The surface this nanobody covers is a patch of loops, helices and strands on the MTTase N-terminal domain of tRNA-2-methylthio-N(6)-dimethylallyladenosine synthase from Protochlamydia amoebophila. The structures are predicted and every binding outcome is computed from their interfaces, so nothing here is measured.

Target sequence: KKFFVKTYGCQMNELDSEIMIGQLENRGLTRSHDENDADLLIFNTCSIRDLAERKVMGKLGKLGLTKQSQAIIGVTGCMANAKKDSLFQKLPHIDFVLGTNNIHDLNHVLDEVLA

Starting nanobody: QVQLVESGGGLVQAGGSLRLSCVVSGSISRLYTMGWYRQAPGKQRELVAAIKSRGGTYYVDSVKGRFTISKDNAKKTVYLQMNSLKPEDTADYFCNLRNPLNPEYDVWGQGTQVTVSS

Co-folded model of the target and the binder:
């Protein structure tokens, strides 16, 4: 099984992405750099201002129109903190959100939602 | 342990409608994708429409605007409403339930035949 991580923004988000990548590799998943060749997609967001937020929302919306929307899709980071309910309402193809304080909990969250 | 039973197929004239049902028995994970696939004779099985546990839907271009996938959580049933049917929609239609991170949890029904006469 393969996973894809897209990181938006700053160095703190890149560190969080490295933490999540490590957790997923320890789980036995293999990283893919092609979002169309992955079973799990993670979009790790930074603190979102108007233009950056619109770019992320646009990307996620377009993803919902493709067959890759069938992958497990997670949104993590600052946007997930601030907009959890709005994200689920606007983007019904997203399966989980994970805030910045819970990045180390990724495998636990996957275990729970996949059970 | 999880089983899928399709129903609703049959013979219909072009331009007509059919509604397929897929009933799930057994326990379902919190996250899943259910979908309808079809396979015409001599062709590979192809995705038609999918619906995720939170309600997100996807359709292949050839059926957009004509087919609608929906679910009823209380009845553990997924539907495919097929309108404006064309002869090229003729195929065996299969219901699928999958968990993308657990390949052993990828369940298929036995299919229901849809035949569209010209």
């Amino acid at each position: 099984k393969k996973f894809f991580v897209k990181t938006y923004g700053c160095q703190m988000n890149e560190l969080d992405s490295e933490i999540m990548i490590g957790q997923l590799e320890n789980r036995g998943l293999t990283r893919s750099h092609d979002e169309n060749d992955a079973d799990l997609l993670i979009f790790n967001t930074c603190s979102i201002r108007d233009l950056a937020e619109r770019k992320v929302m646009g990307k996620l919306g377009k993803l919902g129109l493709t067959k890759q929307s069938q992958a497990i899709i997670g949104v993590t980071g600052c946007m997930a903190n601030a907009k959890k309910d709005s994200l689920f309402q606007k983007l019904p193809h997203i399966d989980f959100v994970l805030g910045t304080n819970n990045i180390h909990d990724l495998n636990h969250v996957l275990d729970e939602v996949l059970a | 342990q999880v089983q899928l039973v399709e129903s609703g197929g049959g013979l219909v004239q072009a331009g007509g409608s059919l509604r397929l049902s897929c009933v799930v028995s057994g326990s379902i994970s919190r996250l899943y994708t259910m979908g309808w696939y079809r396979q015409a004779p001599g062709k590979q099985r192809e995705l038609v429409a999918a619906i995720k546990s939170r309600g997100g839907t996807y359709y292949v271009d050839s059926v957009k605007g004509r087919f609608t996938i929906s679910k009823d959580n209380a009845k553990k049933t997924v539907y495919l409403q097929m309108n404006s049917l064309k002869p090229e929609d003729t195929a065996d239609y299969f219901c699928n339930l999958r968990n993308p991170l657990n390949p052993e949890y990828d369940v298929w029904g036995q299919g229901t035949q849809v035949t569209v006469s010209s």

Numbering is sequential along each chain, with no antibody scheme. At the start, CDR1 lies by target Val113, CDR2 spans the stretches around target Gln70 and His93, and CDR3 reaches target Lys1 and Ile72. Each mutant is made from, and compared with, the best design so far, the working design.

## Lys52→Ser

Binder Lys52, in CDR2, forms a salt bridge with target Asp95 and hydrogen-bonds to the backbone of target Ser69, Ala71 and His93. With Lys52→Ser, predicted binding suffers badly. The mutant cannot be placed reliably, probably because serine has neither the reach nor the charge to tie these stretches together.

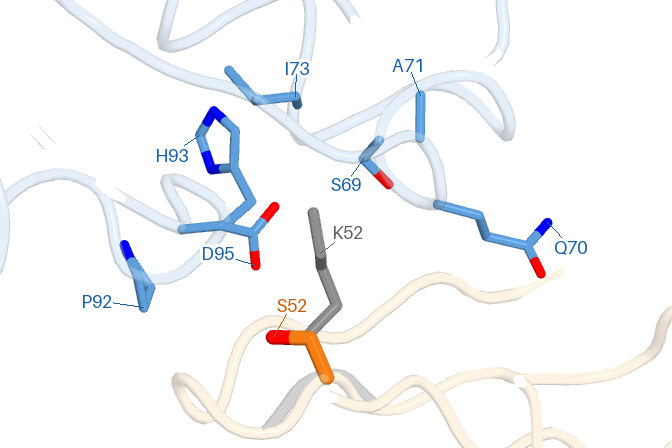
Lys52→Ser laid onto the earlier pose, with the old side chain gray, the new one orange and target residues, including Ser69, Ala71, His93 and Asp95, blue. Dashes in these pictures mark polar contacts in a single prediction; a bond that most other predictions lack is treated as absent in the text.

## Pro103→Gln

In CDR3, binder Pro103 only grazes target Lys1. Pro103→Gln is predicted to be affinity-preserving. Glutamine makes the same marginal contact, suggesting that little depends on it in this pose, and the proline stays.

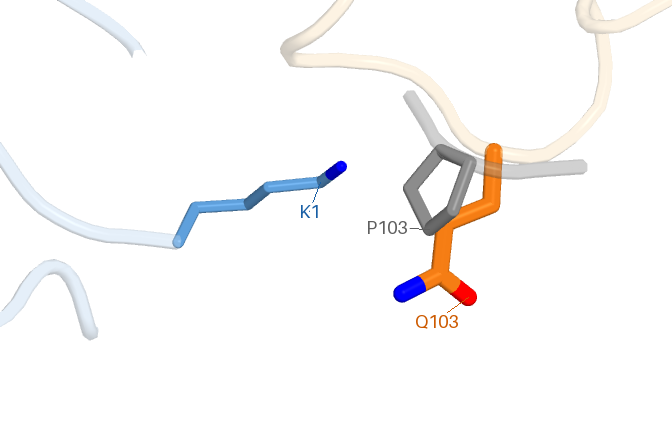
Pro103→Gln beside target Lys1.

## Leu31→Ile and Pro100→Ile

Binder Leu31, in CDR1, rests against target Asp95 and Val113, with a backbone hydrogen bond to the latter. Binder Pro100, in CDR3, touches target Ile72 and bonds through its backbone to target Lys1. If both become isoleucine, binding is expected to improve, and the pair is carried forward.

Binder Ile31 loses its backbone bond but reaches target Ile72, while binder Ile100 adds target Asp39. Better hydrophobic packing may be responsible, though this mutant cannot separate the mutations.

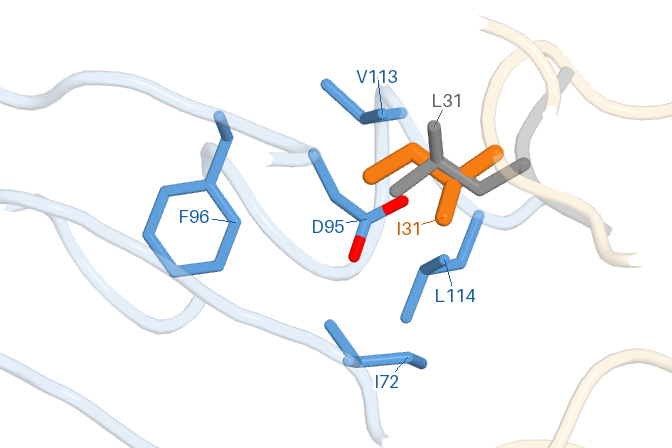
Leu31→Ile among target Ile72, Asp95, Phe96 and Val113.

## Tyr58→His and Leu101→Lys

Binder Tyr58, in CDR2, lies along target Leu65, Thr66 and Lys67, and binder Leu101, in CDR3, meets target Ile72. As a variant of the working design, this double mutant is a much weaker predicted binder. No dependable pose emerges. Either the smaller ring or a charge near hydrophobic surface could be the cause.

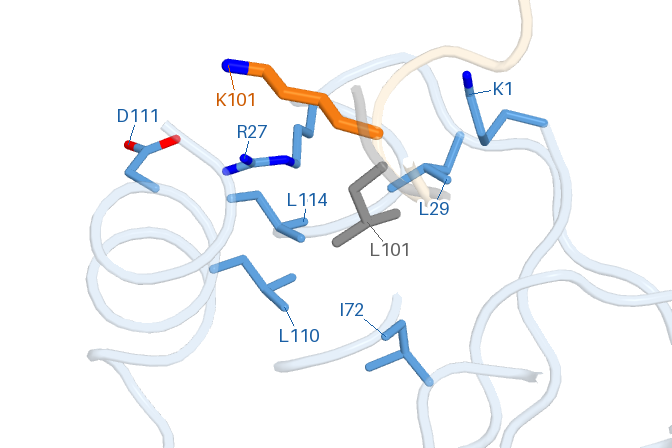
Leu101→Lys with target Leu29, Ile72, Leu110 and Leu114.

## Ile100→Pro

Binder Ile100 contacts target Asp39 and Ile72, and its backbone bonds to target Lys1. Reintroducing proline is predicted to leave binding intact. Proline keeps that bond and trades target Asp39 for Ala71, which suggests that Leu31→Ile supplies the earlier gain. The working design retains Ile100.

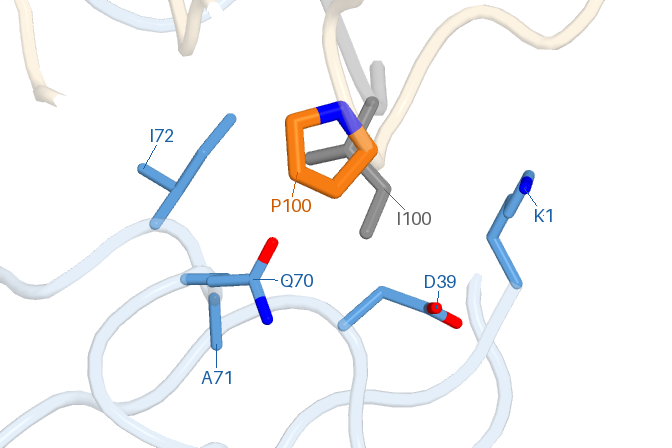
Ile100→Pro near target Lys1, Asp39, Ala71 and Ile72.

## Ala50→Thr and Gly56→Glu

In CDR2, binder Ala50 brushes target Gln70, and binder Gly56 shares a backbone hydrogen bond with target Pro92. With both mutations engineered in, the target is predicted to find the nanobody a far looser partner.

Threonine still hardly meets target Gln70. Glutamate leans on target Pro92 and His93 without the backbone bond, and CDR3 loses contacts with target Lys1 and Ile72. The added bulk or charge may unsettle the fit, but neither mutation is isolated.

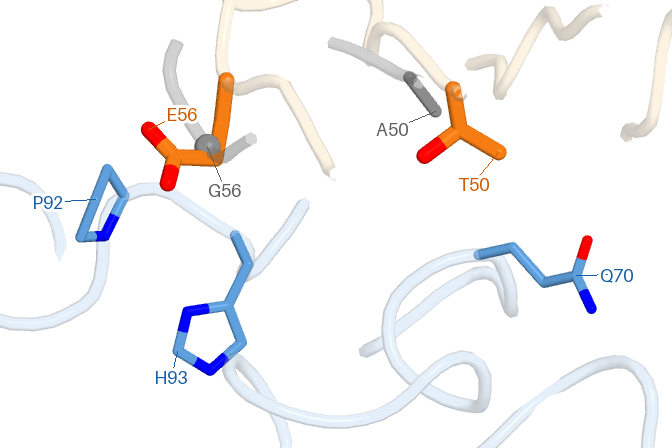
Gly56→Glu and Ala50→Thr with target Gln70, Pro92 and His93.

## Arg54→Trp

Binder Arg54, in CDR2, lies against target Phe88. In the case of Arg54→Trp, modelled binding suffers severely. There is no trustworthy pose to inspect, but a rigid indole may not fit where flexible arginine does.

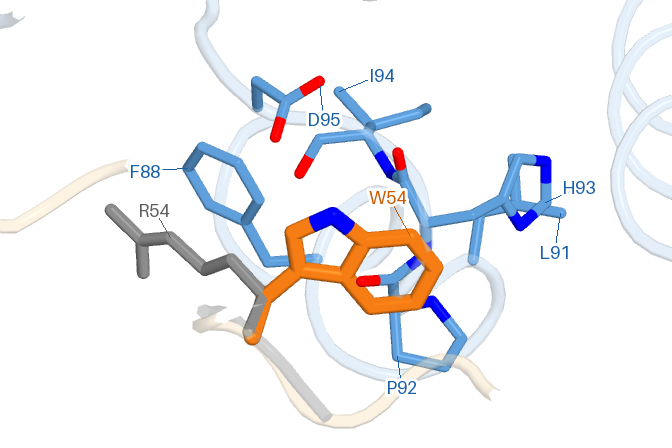
Arg54→Trp laid onto the earlier pose, near target Phe88, Pro92 and Ile94.

## Gly56→Trp

Binder Gly56 has no side chain and holds target Pro92 backbone to backbone. Gly56→Trp is computed to be affinity-enhancing and joins the working design.

The indole covers target Gly64, Pro92 and His93, plausibly repaying the lost hydrogen bond with broad packing. The pose also shifts: binder Ile28 and Arg30 gain backbone bonds to target Leu114 and Glu112 respectively, while binder Ile31 leaves target Val113 and binder Leu101 leaves target Ile72.

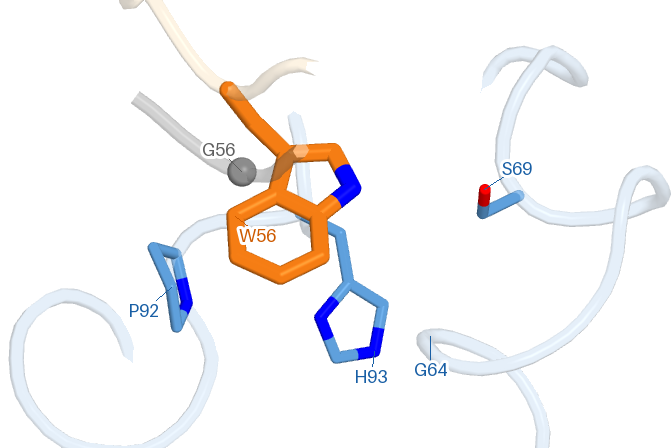
Gly56→Trp with target Gly64, Ser69, Pro92 and His93.

## Tyr58→Asn and Asp106→Leu

Binder Tyr58 now lies on target Thr66 and Lys67, bonding to the latter's backbone, and binder Asp106, in CDR3, forms a salt bridge with target Lys1. If both mutations are introduced, binding is expected to weaken sharply. Asparagine only skims target Thr66 and Ser69, and leucine finds no lasting contact. Losing the ring, the charge pair or both probably accounts for it.

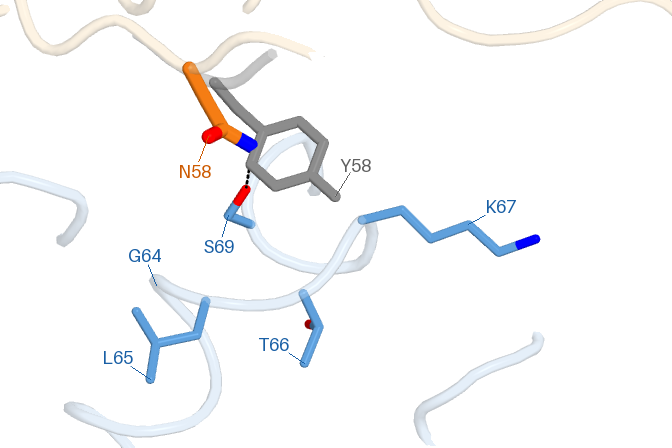
Tyr58→Asn beside target Thr66, Lys67 and Ser69.

## Arg30→Leu

Binder Arg30, in CDR1, touches target Leu114 and holds target Glu112 by a salt bridge and a backbone bond. Against the working design, Arg30→Leu is a weaker predicted binder. Leucine keeps the backbone bond and adds target Val113, so the missing charge is the likely cost.

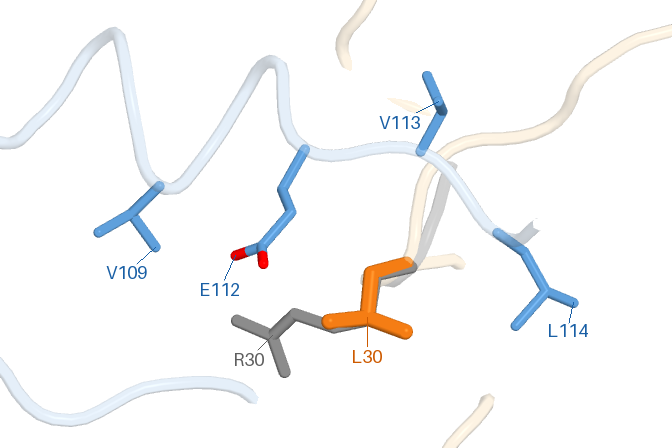
Arg30→Leu with target Glu112, Val113 and Leu114.

## Trp56→Leu

Binder Trp56 spans target Gly64, Pro92 and His93. Introducing Trp56→Leu is predicted to lower binding greatly. Leucine keeps target Pro92 and His93 but misses Gly64, and CDR1 loses its backbone bonds to target Glu112 and Leu114. The indole's breadth seems to matter beyond simple hydrophobicity.

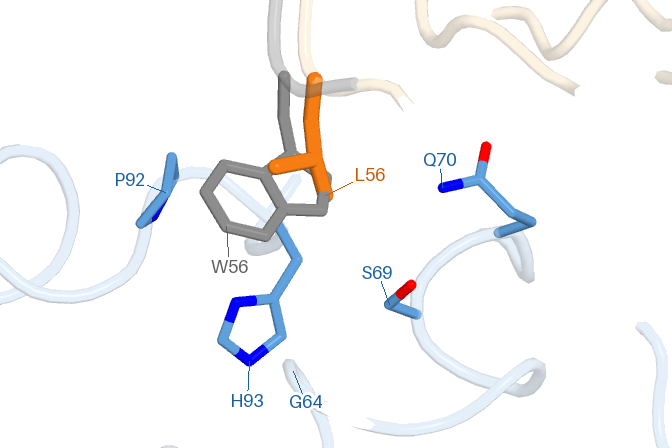
Trp56→Leu near target Gly64, Pro92 and His93.

## Ser29→Gly and Leu101→Asn

Binder Ser29, in CDR1, lightly touches target Glu112 through Leu114, and binder Leu101 now sits against target Asp111. With these mutations built in, the target is expected to find the nanobody a much looser partner.

Glycine has no stable contact, asparagine moves to target Leu114, and binder Tyr105 lets go of target Arg27 and Leu29. A floppier CDR1 or a more polar CDR3 could each contribute.

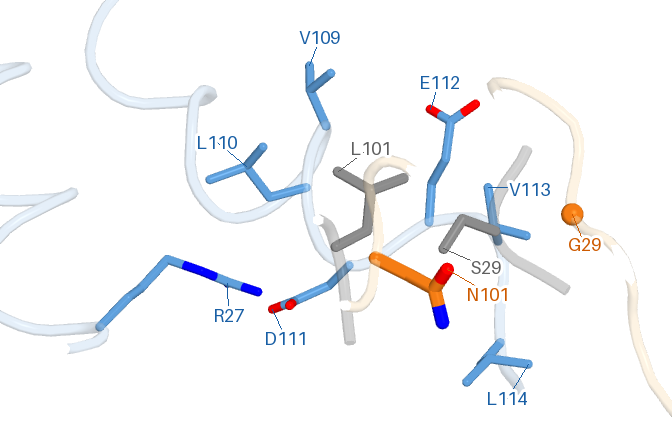
Leu101→Asn and Ser29→Gly with target Asp111, Glu112, Val113 and Leu114.

## Arg30→Gly and Ala50→Ile

Binder Arg30 pairs with target Glu112, while binder Ala50 just reaches target Gln70. As for this combination, predicted binding suffers heavily. Isoleucine settles against target Gln70, but glycine keeps only glancing contacts, and binder Lys52 loses its packing against target Asp95. Removing the salt bridge probably contributes, as with Arg30→Leu, though isoleucine may also disturb CDR2.

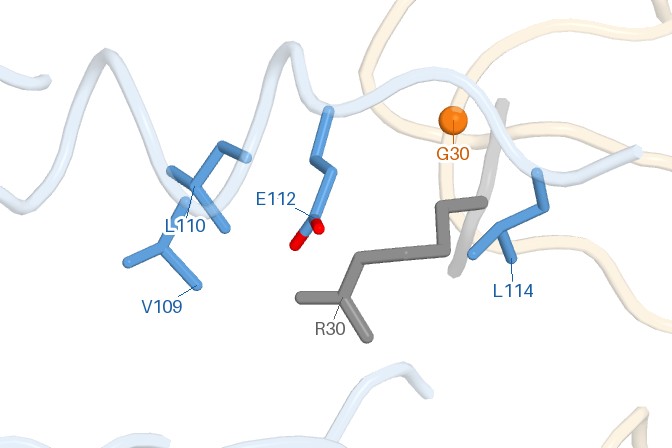
Arg30→Gly near target Leu110, Glu112 and Leu114.

## Lys52→Ser and Asn102→Trp

Binder Lys52 still links target Asp95 with the backbone of target Ser69, Ala71 and His93, while binder Asn102, in CDR3, grazes target Arg27. The double mutant is modelled as strongly affinity-lowering. It yields no credible pose. Lys52→Ser alone does the same to the starting design, so it probably suffices here, and the tryptophan's effect is unknown.

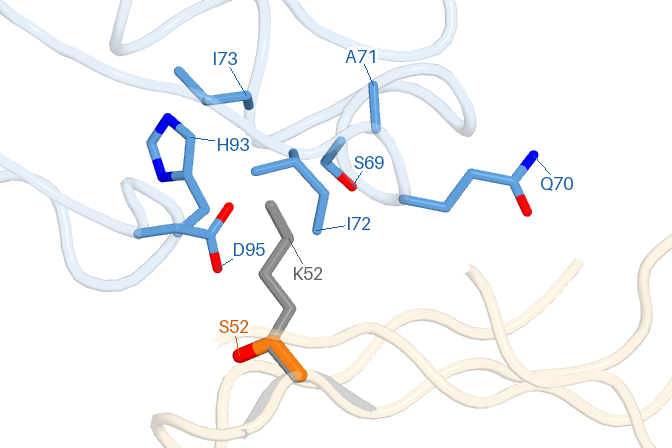
Lys52→Ser laid onto the earlier pose, among target Ser69, Ala71, His93 and Asp95.

## Arg54→Leu

Binder Arg54 now supplements its contact with target Phe88 by hydrogen-bonding to the backbone of target Pro92 and Ile94. If leucine is introduced, binding is predicted to weaken greatly. Leucine still meets target Phe88 but has no side-chain donors, which suggests that packing alone cannot replace arginine's polar tip.

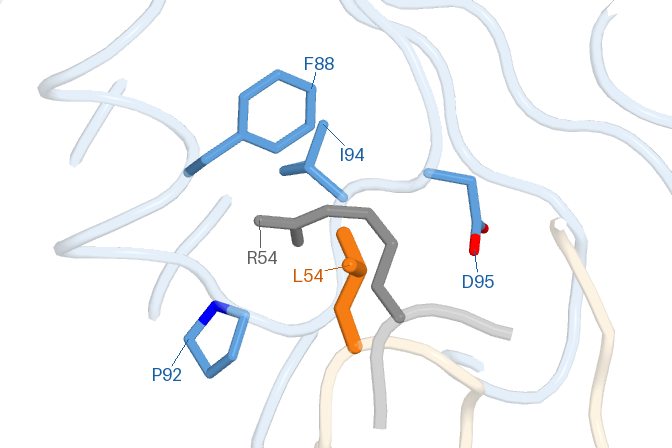
Arg54→Leu with target Phe88, Pro92 and Ile94.

## Arg54→Phe

Here an aromatic ring replaces the same arginine, with its contacts to target Phe88, Pro92 and Ile94. As a variant of the working design, Arg54→Phe is a weaker binder in the prediction. The ring lies against target Asp95 instead of Phe88. As with tryptophan and leucine, the absent guanidinium group is a plausible cause.

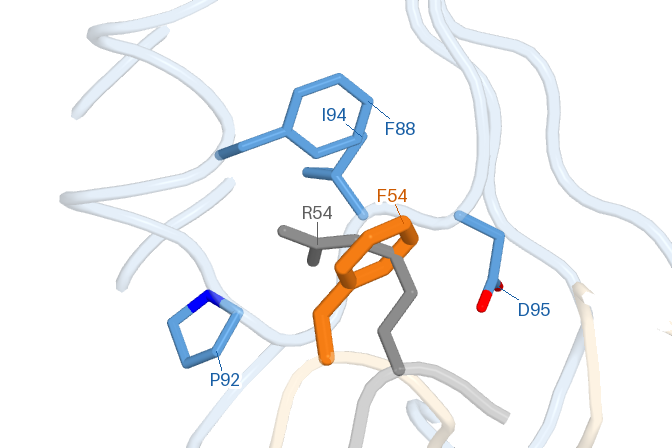
Arg54→Phe near target Phe88 and Asp95.

## Ile100→Pro alongside Trp56

In the shifted pose, binder Ile100 rests on target Leu40 and Ile72. Introducing Ile100→Pro now raises predicted binding, and the mutation is kept.

Proline contacts target Asp39 and Ile72, binder Ile31 regains target Val113, and binder Arg54 bonds to the backbone of target Phe88. Since this swap is neutral without Trp56, proline's rigidity may suit this particular arrangement. The CDR1 backbone bonds to target Glu112 and Leu114 disappear, so they seem dispensable.

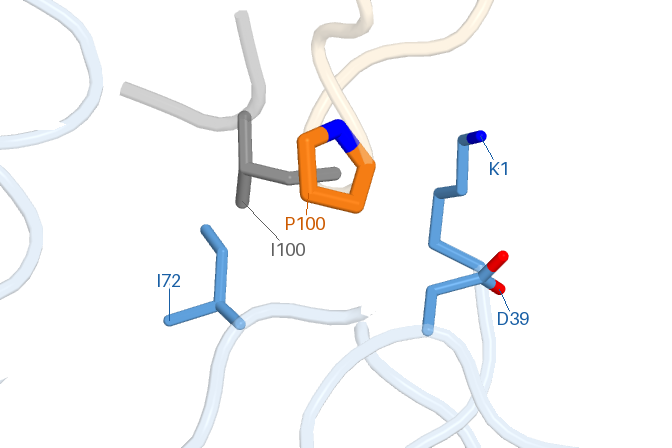
Ile100→Pro with target Lys1, Asp39 and Ile72, the old binder laid onto the new pose.

## Pro103→Leu

Binder Pro103 now sits against target Lys1. If leucine is engineered in, the target is predicted to find the nanobody a far looser partner. Leucine keeps that contact, so local packing does not explain the drop. CDR2 loses contacts with target Gly64, Gln70 and His93, perhaps because a less constrained CDR3 reseats the nanobody, although the earlier pose tolerates glutamine here.

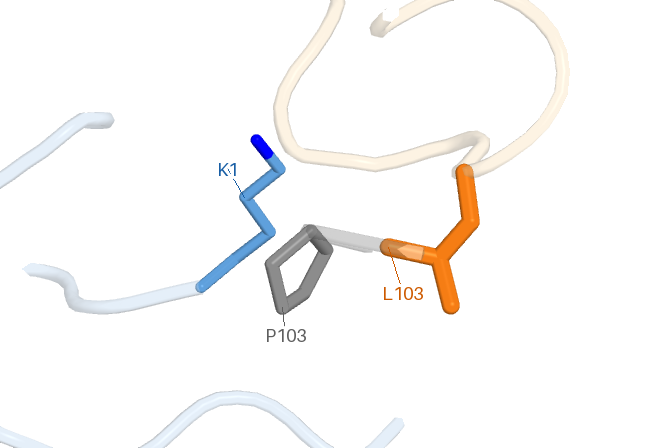
Pro103→Leu beside target Lys1, the old binder laid onto the new pose.

## What the target wants

The best design overall carries Leu31→Ile and Gly56→Trp, with Pro100 restored, and is predicted to bind far better than the starting nanobody.

Final sequence: QVQLVESGGGLVQAGGSLRLSCVVSGSISRIYTMGWYRQAPGKQRELVAAIKSRGWTYYVDSVKGRFTISKDNAKKTVYLQMNSLKPEDTADYFCNLRNPLNPEYDVWGQGTQVTVSS

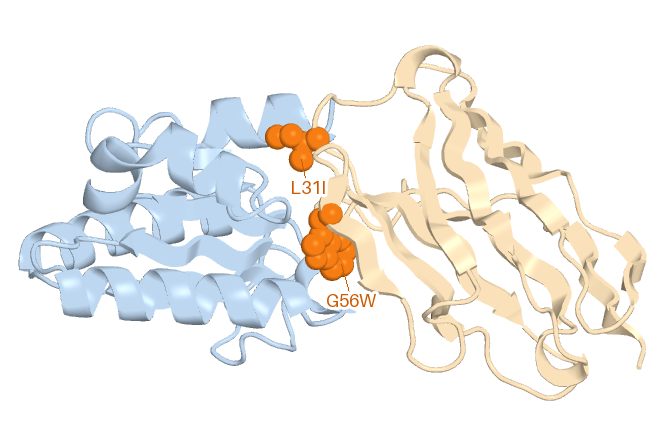
The whole final complex, target pale blue and binder pale orange, with the side chains from Leu31→Ile and Gly56→Trp as orange spheres.

The predictions favor an interface anchored by CDR2. Binder positions 52 and 54 call for long, positive hydrogen-bond donors: lysine to pair with target Asp95 and nearby backbone, and arginine to bond to backbone while lying against target Phe88. Binder position 56 does best with a broad aromatic side chain reaching from target Gly64 to His93.

Around that core, they favor a positive residue at binder position 30 facing target Glu112, isoleucine at 31, and proline at 100 and 103 in the final arrangement. Binder Tyr58, Leu101 and Asp106 look worth keeping for aromatic packing, hydrophobic contact and a salt bridge respectively, though the evidence comes only from double mutants. The changes to avoid are shortening binder Lys52, trading binder Arg30 or Arg54 for hydrophobic residues, shrinking binder Trp56, and putting leucine at binder position 103.